Mutating an antibody Fv against pertussis toxin subunit 5

The target is subunit 5 of pertussis toxin, from Bordetella pertussis: GLPTHLYKNFTVQELALKLKGKNQEFCLTAFMSGRSLVRACLSDAGHEHDTWFDTMLGFAISAYALKSRIALTVEDSPYPGTPGDLLELQICPLNGYCE

The starting Fv (chains numbered sequentially, H: for heavy, L: for light, target residues unprefixed): VH: EVQLVESGGGLVQPGGSLRLSCAASGFTSKVLIMNWVRQAPGKGLEWVGEIIDVFGTITTHYAESVKGRFTISRDDSKNSLYLQMNSLKTEDTAVYYCAREHVIFRNEGQPKPKPPPWGQGTTVTVSS VL: DIVMTQTPLSLSVTPGQPASISCKSSQSLLLYEEKAALNWVLQKPGQSPQRLIYEVSNRFSGVPDRFSGSGSGTDFTLKISRVEAEDVGVYYCMQTLQGTTFGQGTKLEIK

Modelled complex:
Amino acid sequence: GLPTHLYKNFTVQELALKLKGKNQEFCLTAFMSGRSLVRACLSDAGHEHDTWFDTMLGFAISAYALKSRIALTVEDSPYPGTPGDLLELQICPLNGYCE
Amino acid sequence: EVQLVESGGGLVQPGGSLRLSCAASGFTSKVLIMNWVRQAPGKGLEWVGEIIDVFGTITTHYAESVKGRFTISRDDSKNSLYLQMNSLKTEDTAVYYCAREHVIFRNEGQPKPKPPPWGQGTTVTVSS
Amino acid sequence: DIVMTQTPLSLSVTPGQPASISCKSSQSLLLYEEKAALNWVLQKPGQSPQRLIYEVSNRFSGVPDRFSGSGSGTDFTLKISRVEAEDVGVYYCMQTLQGTTFGQGTKLEIK
Repeated sequence: GLPTHLYKNFTVQELALKLKGKNQEFCLTAFMSGRSLVRACLSDAGHEHDTWFDTMLGFAISAYALKSRIALTVEDSPYPGTPGDLLELQICPLNGYCE
Repeated sequence: EVQLVESGGGLVQPGGSLRLSCAASGFTSKVLIMNWVRQAPGKGLEWVGEIIDVFGTITTHYAESVKGRFTISRDDSKNSLYLQMNSLKTEDTAVYYCAREHVIFRNEGQPKPKPPPWGQGTTVTVSS
Repeated sequence: DIVMTQTPLSLSVTPGQPASISCKSSQSLLLYEEKAALNWVLQKPGQSPQRLIYEVSNRFSGVPDRFSGSGSGTDFTLKISRVEAEDVGVYYCMQTLQGTTFGQGTKLEIK
């Protein structure tokens, strides 16, 4: 499979939700003071029968609204310069850091 | 090629004020990090401060030696970065550079980035 | 504030010989996955500074292969495998984790 990366202590700066054909997709862009930017997206394709997409979107919205630090796991895209796939999202402790 | 051009340097008395400008193209990015860096005669580089614009959220940070006296701002309509310097001291005498910082996008397969630009500098002299 | 300490402060090198510059930070510059916010900058005589290396070891486009960076945590090194006349100038390490802090600079001269 494609490599995965864990990015700790980023803050969500932008969320976008769009329709791609019949599927919904949300993307987040996150930033850390070390000049790092990560973009990751999640599609509802393959989740037509579970709540994964909605649950993850809710987590992302909460992180953005709270301006919380997050940790996120992203699988690399096979296409250069495009966002990776969001696999996991953790909201860090309030006023603290993910370890 | 994008260039940064500083202006506004000159001779000023201690306690005076001066505003430096940095003209730049390419302020259309949603993420922009700009720095002011100075170099006193015969000395090394010293960071003065930064302005960070991430999707419209703007923050500034300053070196302790200038905090409270210097203010960084930008004017999108003029594609310009400013350094307002108040309560100037003789130790503020230096060449002042504006510089763009590199933002790292975490995607595989990206080409090697070009070095982010520095201006040629503008000289500020603070003396009686 | 993060303090950056360079050694040596001055180097004289015969052309074709290697050079090595050390940089130590007062606290860890670690970001994640062994990445650190440590950069190298060169100021050639009479010129504005120019960037050489970001994130410890990544060369910007146009920087010759003879420049290499290494290190982790708090200890970092810039190496020039074969010094050329055009390499003369002052080298600074630069942290970008919290604001920006430069080392004192290392002046490289040709013997």

Every structure and binding outcome here comes from computational prediction rather than measurement.

1. The predicted effect of H:Glu101 to Asp with H:Phe105 to Trp, judged against the starting design, is an improvement in binding. Both sit in CDR-H3. Glutamate only rests against the target's Arg35, whereas the shorter aspartate forms a salt bridge with it. Phenylalanine covers Leu37, and the broader tryptophan also reaches Thr29 and Arg39. Either could explain the gain, and this candidate becomes the incumbent.

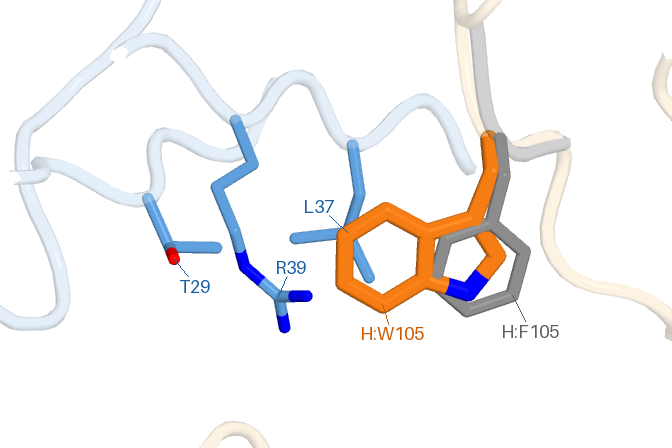
H:Phe105 to Trp, with the old side chain in gray, the new one in orange, and target Thr29, Leu37 and Arg39 in blue. Throughout, dashed lines are the polar contacts of just the one model drawn; only those that persist from model to model count as bonds in the text.

2. Once H:Val54 to Ala and H:Trp105 to Phe are introduced, the Fv is predicted to bind far more weakly than the incumbent. In CDR-H2, valine fits against Gln13 and Phe31, while alanine only grazes Gln13. Phenylalanine gives up Thr29 and Arg39. Both mutations shrink a nonpolar side chain, which probably leaves less surface buried, and neither is kept.

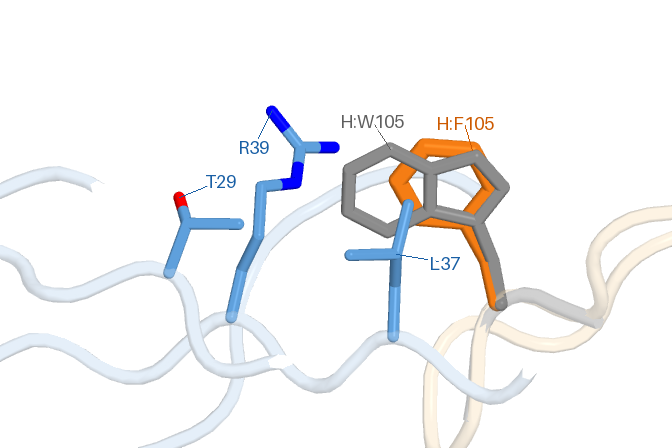
H:Trp105 to Phe beside target Thr29, Leu37 and Arg39.

3. Applied to the incumbent, H:Asn107 to Gly is predicted to favor binding. This CDR-H3 asparagine hardly engages the target, but glycine hydrogen bonds through its backbone to Tyr7 and to the Ser77 backbone. Its neighbors join in: H:Glu108 gains a salt bridge with Arg39 and a hydrogen bond to the Gly81 backbone, and H:Gly109 bonds to the Ser77 backbone. Glycine's conformational freedom likely lets the loop settle closer. The mutation is carried forward.

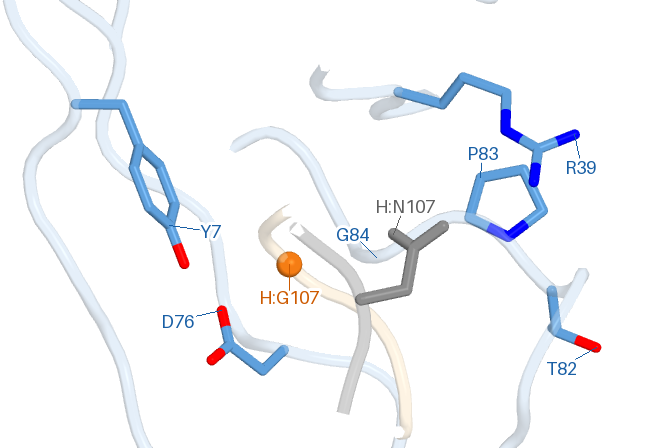
H:Asn107 to Gly among target Tyr7, Arg39, Asp76 and Thr82 through Gly84.

4. The computed effect of H:Phe55 to Leu, H:Arg106 to His and L:Ala37 to Ser, judged against the incumbent, is better binding. Leucine in CDR-H2 retains contact with Glu14 and Thr29. Histidine gives up packing against Leu37 and Val38 but preserves the hydrogen bonds to Ser36 and the Leu37 backbone. The CDR-L1 serine only skims Gly34, while in CDR-L3, L:Thr96 and L:Leu97 gain backbone hydrogen bonds to Gly34 and Ser33, respectively. The light chain may be better seated, though no single mutation can be credited. All three enter the incumbent.

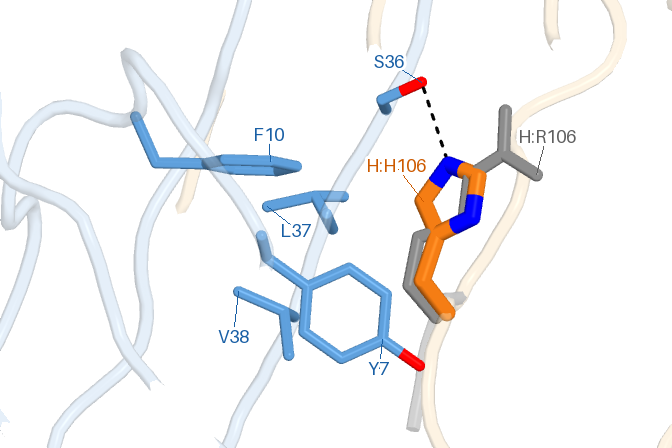
H:Arg106 to His with target Tyr7, Phe10, Ser36, Leu37 and Val38.

5. With H:His102 to Leu introduced, predicted binding is about the same as the incumbent's. Either side chain makes only glancing contact with Arg35, which may be why the swap matters little. Elsewhere, L:Glu33 gains a hydrogen bond to the Leu6 backbone, while backbone bonds to Tyr79 and Gly34 disappear. The incumbent stays.

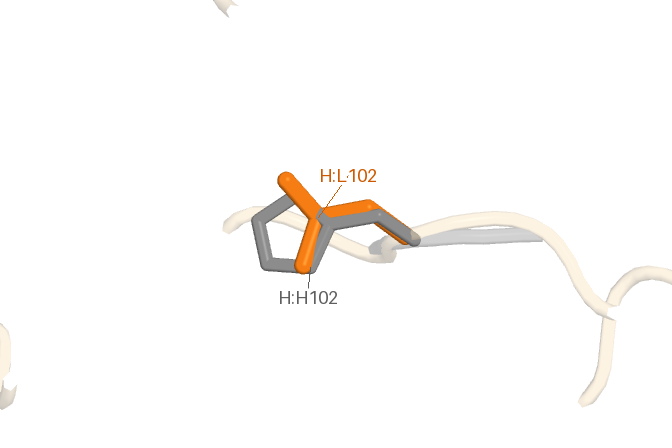
H:His102 to Leu, with no target residue near enough to draw.

6. Applied to the incumbent, H:Gly107 to Asn and H:Gly109 to Val are predicted to disfavor binding strongly. Asparagine finds Tyr7, Val74 and the Arg39 backbone, and valine meets Pro80. However, the glycines' backbone hydrogen bonds to Tyr7, Ser77 and Tyr79 are gone, and H:Glu108 releases Gly81. Side-chain contacts seem a poor substitute for a close backbone fit here, and the pair is dropped.

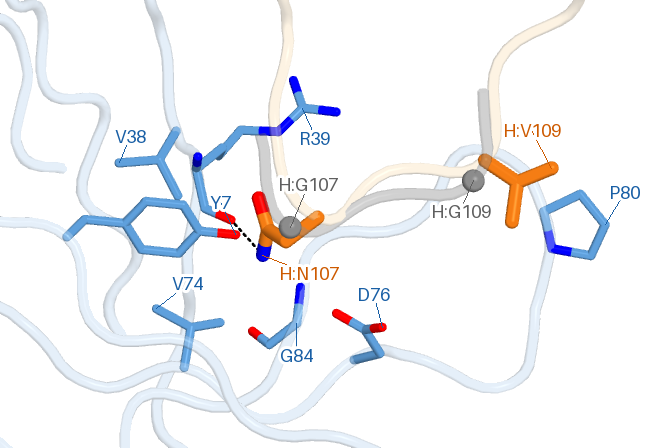
H:Gly107 to Asn and H:Gly109 to Val near target Tyr7, Arg39, Val74 and Pro80.

7. The modelled effect of H:Trp105 to Val with H:Gly107 to Tyr is a large reduction in binding, so the incumbent stands. Valine retains only Leu37 from the tryptophan's footprint. Tyrosine lies along Gly81, Thr82 and Pro83 instead of bonding to Tyr7 and Ser77, and H:Glu108 loses its salt bridge. Arg39 is thus deprived of both its aromatic cover and its acidic partner, a plausible cost.

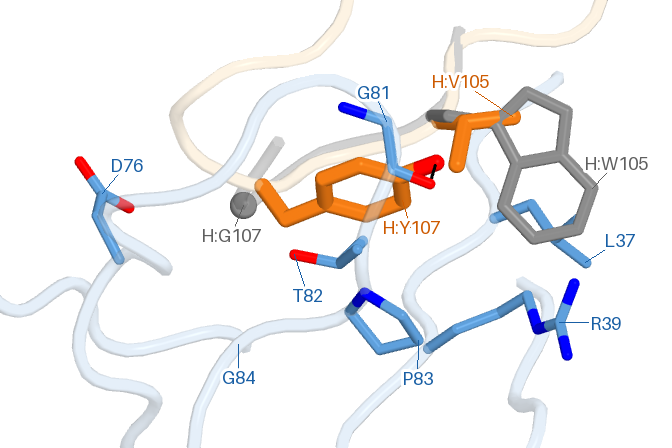
H:Trp105 to Val and H:Gly107 to Tyr with target Leu37, Arg39 and Gly81 through Gly84.

8. Once H:Asn35 to Lys, H:Thr57 to Ile and L:Thr96 to Trp are introduced, the Fv is expected to be a much weaker binder than the incumbent. Neither heavy-chain position has much target contact before or after. Tryptophan stays against Arg35 and trades threonine's backbone bond to Gly34 for one to Arg35, while H:Asp101 loses its packing there. Extra bulk or positive charge near that arginine could be responsible, but the contacts do not settle it. None is kept.

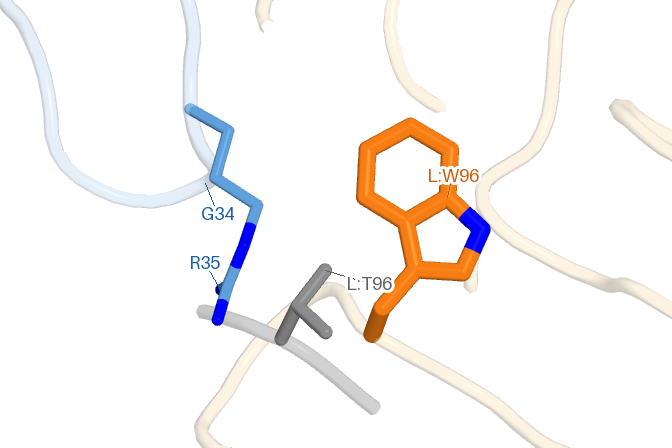
L:Thr96 to Trp beside target Gly34 and Arg35.

9. Applied to the incumbent, H:Trp105 to Phe and H:Gly109 to Pro disfavor binding in the prediction. Phenylalanine again loses Thr29 and Arg39. Proline lies along Ser77 through Pro80 but lacks glycine's backbone bonds to Ser77 and Tyr79. With no amide hydrogen to donate and a constrained backbone, it probably suits this stretch poorly. The incumbent is unchanged.

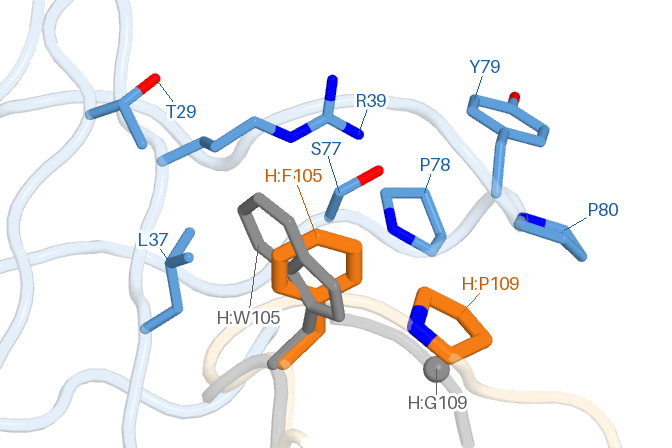
H:Trp105 to Phe and H:Gly109 to Pro with target Thr29, Leu37, Arg39 and Ser77 through Pro80.

10. The predicted effect of H:Asp101 to Tyr, H:Ile104 to Phe and H:Gly109 to Ile, judged against the incumbent, is a steep reduction in binding. Both new rings touch Arg35, and H:Phe104 preserves the backbone bonds to Arg35 and Leu37. Yet Arg35 loses its salt bridges with H:Asp101 and H:Glu50, and isoleucine replaces glycine's backbone bonds with packing along Pro78 through Pro80. Covering an arginine without balancing its charge is likely part of the penalty. The candidate is discarded.

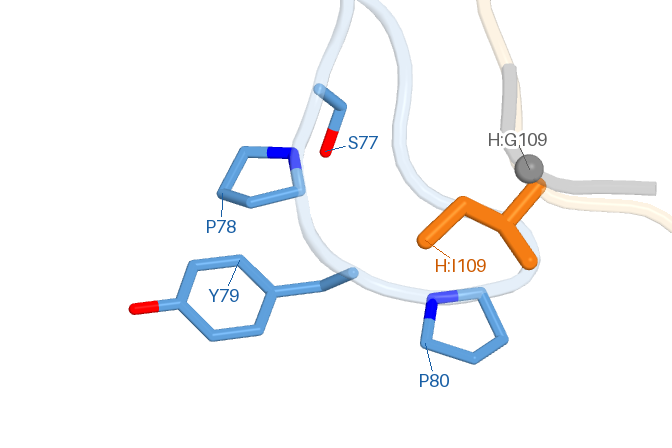
H:Gly109 to Ile alongside target Ser77, Pro78, Tyr79 and Pro80.

11. Once H:His102 to Leu, H:Gly107 to Asn and H:Gly109 to Pro are introduced, computed binding becomes far weaker, and the incumbent remains. Leucine, roughly neutral alone, still only brushes Arg35, so suspicion falls on the glycine replacements. Asparagine keeps the Ser77 backbone bond this time but loses the hydrogen bond to Tyr7. Proline forfeits the bonds to Ser77 and Tyr79, and H:Glu108 again leaves Gly81.

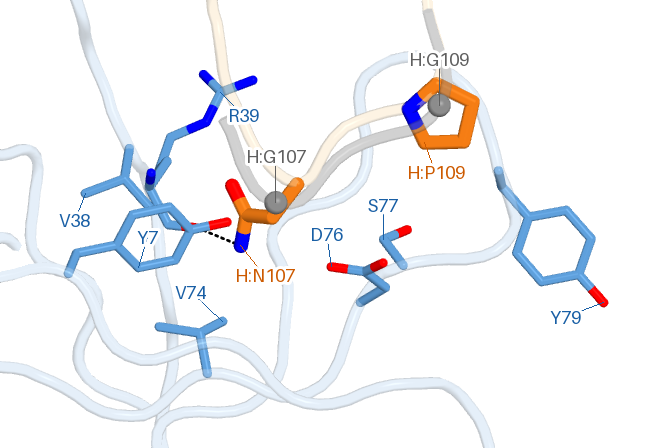
H:Gly107 to Asn and H:Gly109 to Pro near target Tyr7, Arg39, Ser77 and Tyr79.

12. Applied to the incumbent, H:Val54 to Ala, H:Leu55 to Phe and H:Gly107 to Asn are predicted to disfavor binding heavily. Alanine scarcely reaches Gln13 and Phe31, although phenylalanine picks up Gln13. Asparagine loses glycine's backbone bonds, and H:Glu108 abandons its Arg39 salt bridge and sits near Asp76, where like charges should repel. Undoing candidate 3 probably explains part of the loss. Nothing carries forward.

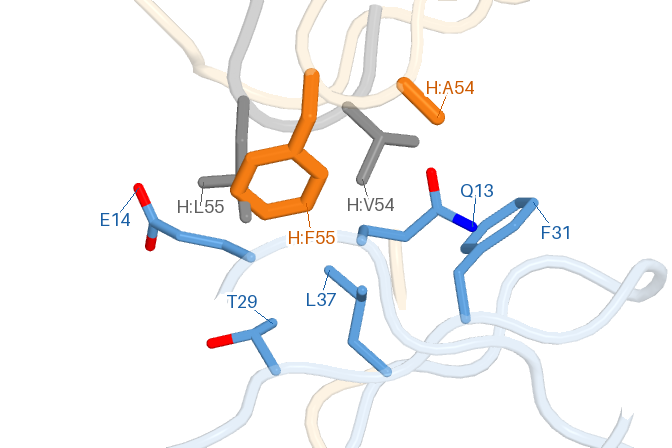
H:Val54 to Ala and H:Leu55 to Phe with target Gln13, Glu14, Thr29, Phe31 and Leu37.

13. The modelled effect of H:Ile33 to Trp with H:His106 to Tyr is a reduction in binding, leaving the incumbent in place. In CDR-H1, tryptophan adds Phe31 to the existing Arg35 contact, but H:Val54 loses Phe31, perhaps through crowding. Tyrosine gains Val38 and gives up histidine's hydrogen bond to Ser36. Either trade could be the unfavorable one.

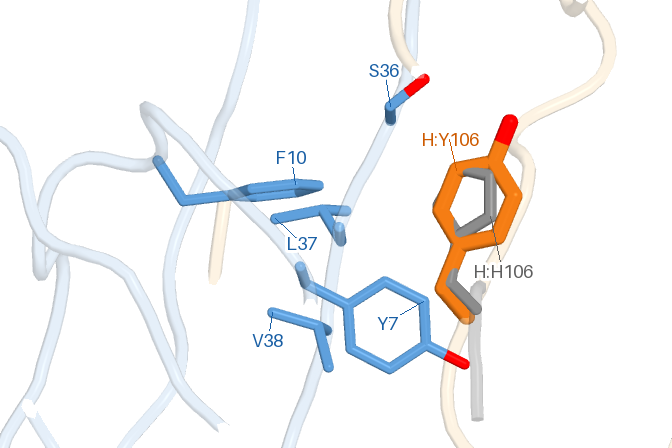
H:His106 to Tyr among target Tyr7, Phe10, Ser36, Leu37 and Val38.

14. With H:Trp105 to Phe and L:Ser37 to Ala introduced, the Fv is predicted to bind more weakly than the incumbent. Phenylalanine holds Leu37 and Arg39 here but misses Thr29. Alanine, like serine, only skims Gly34. The smaller ring is the more visible explanation, though the mutations are not separated, and both are dropped.

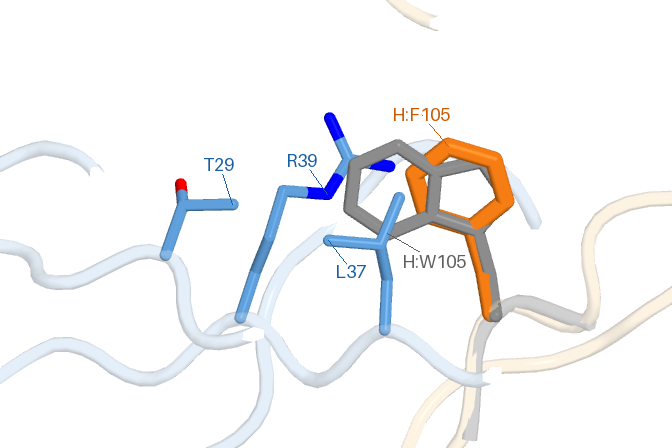
H:Trp105 to Phe against target Thr29, Leu37 and Arg39.

15. Applied to the incumbent, H:Ile33 to Tyr and H:His106 to Asn are computed to disfavor binding. Tyrosine adds contact with Phe31 and a hydrogen bond to Arg35. Asparagine keeps Tyr7, reaches Val38 and bonds to the Leu37 backbone, but lets go of Ser36. That loss echoes candidate 13, although both candidates also put an aromatic ring in place of H:Ile33, so the cause remains open. Neither mutation is kept.

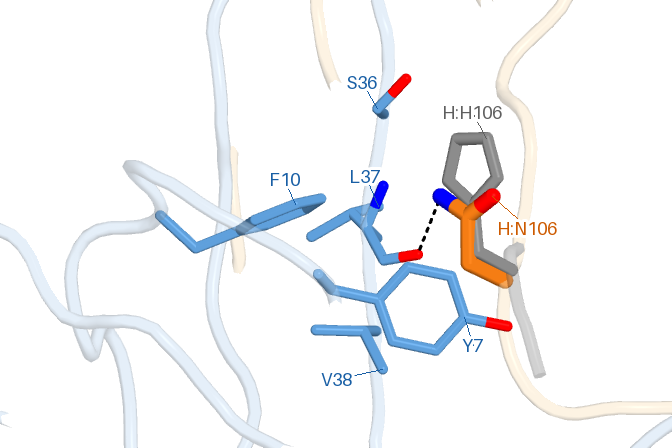
H:His106 to Asn with target Tyr7, Phe10, Ser36, Leu37 and Val38.

The best design overall is candidate 4, predicted to bind far better than the start. It carries H:Phe55 to Leu, H:Glu101 to Asp, H:Phe105 to Trp, H:Arg106 to His, H:Asn107 to Gly and L:Ala37 to Ser.

Its sequence is: VH: EVQLVESGGGLVQPGGSLRLSCAASGFTSKVLIMNWVRQAPGKGLEWVGEIIDVLGTITTHYAESVKGRFTISRDDSKNSLYLQMNSLKTEDTAVYYCARDHVIWHGEGQPKPKPPPWGQGTTVTVSS VL: DIVMTQTPLSLSVTPGQPASISCKSSQSLLLYEEKASLNWVLQKPGQSPQRLIYEVSNRFSGVPDRFSGSGSGTDFTLKISRVEAEDVGVYYCMQTLQGTTFGQGTKLEIK

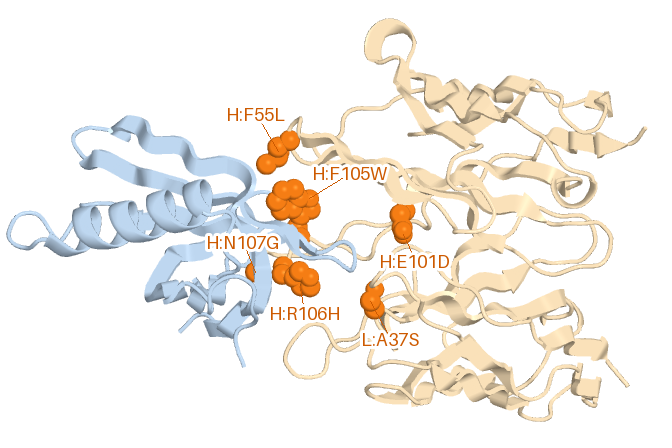
The final complex, with the target in pale blue, the Fv in pale orange and side chains that differ from the start as orange spheres.

The predictions favor a CDR-H3 that lays its backbone against this target. H:Ile104 and H:His106 pair with the main chain around Arg35 and Leu37, while H:Gly107 and H:Gly109 pair with the loop holding Ser77 and Tyr79. H:Gly107 has the cleanest support, since it improves predicted binding on its own. Every candidate that replaces either glycine fares worse, always alongside other mutations.

Among side chains, the predictions favor acidic partners for the target's arginines: H:Glu50 and H:Asp101 for Arg35, and H:Glu108 for Arg39. They also favor a broad aromatic, H:Trp105, across Thr29, Leu37 and Arg39, and medium aliphatics, H:Val54 and H:Leu55, over Gln13, Glu14, Thr29 and Phe31. A hydrogen-bonding partner for Ser36, such as H:His106, and CDR-L3 backbone bonds to Ser33 and Gly34 complete the preferred interface. With the caution that these lessons come from combined mutations, the predictions argue against shrinking H:Trp105 or H:Val54, placing bulky rings around Arg35, or trading backbone hydrogen bonds for extra side-chain contact.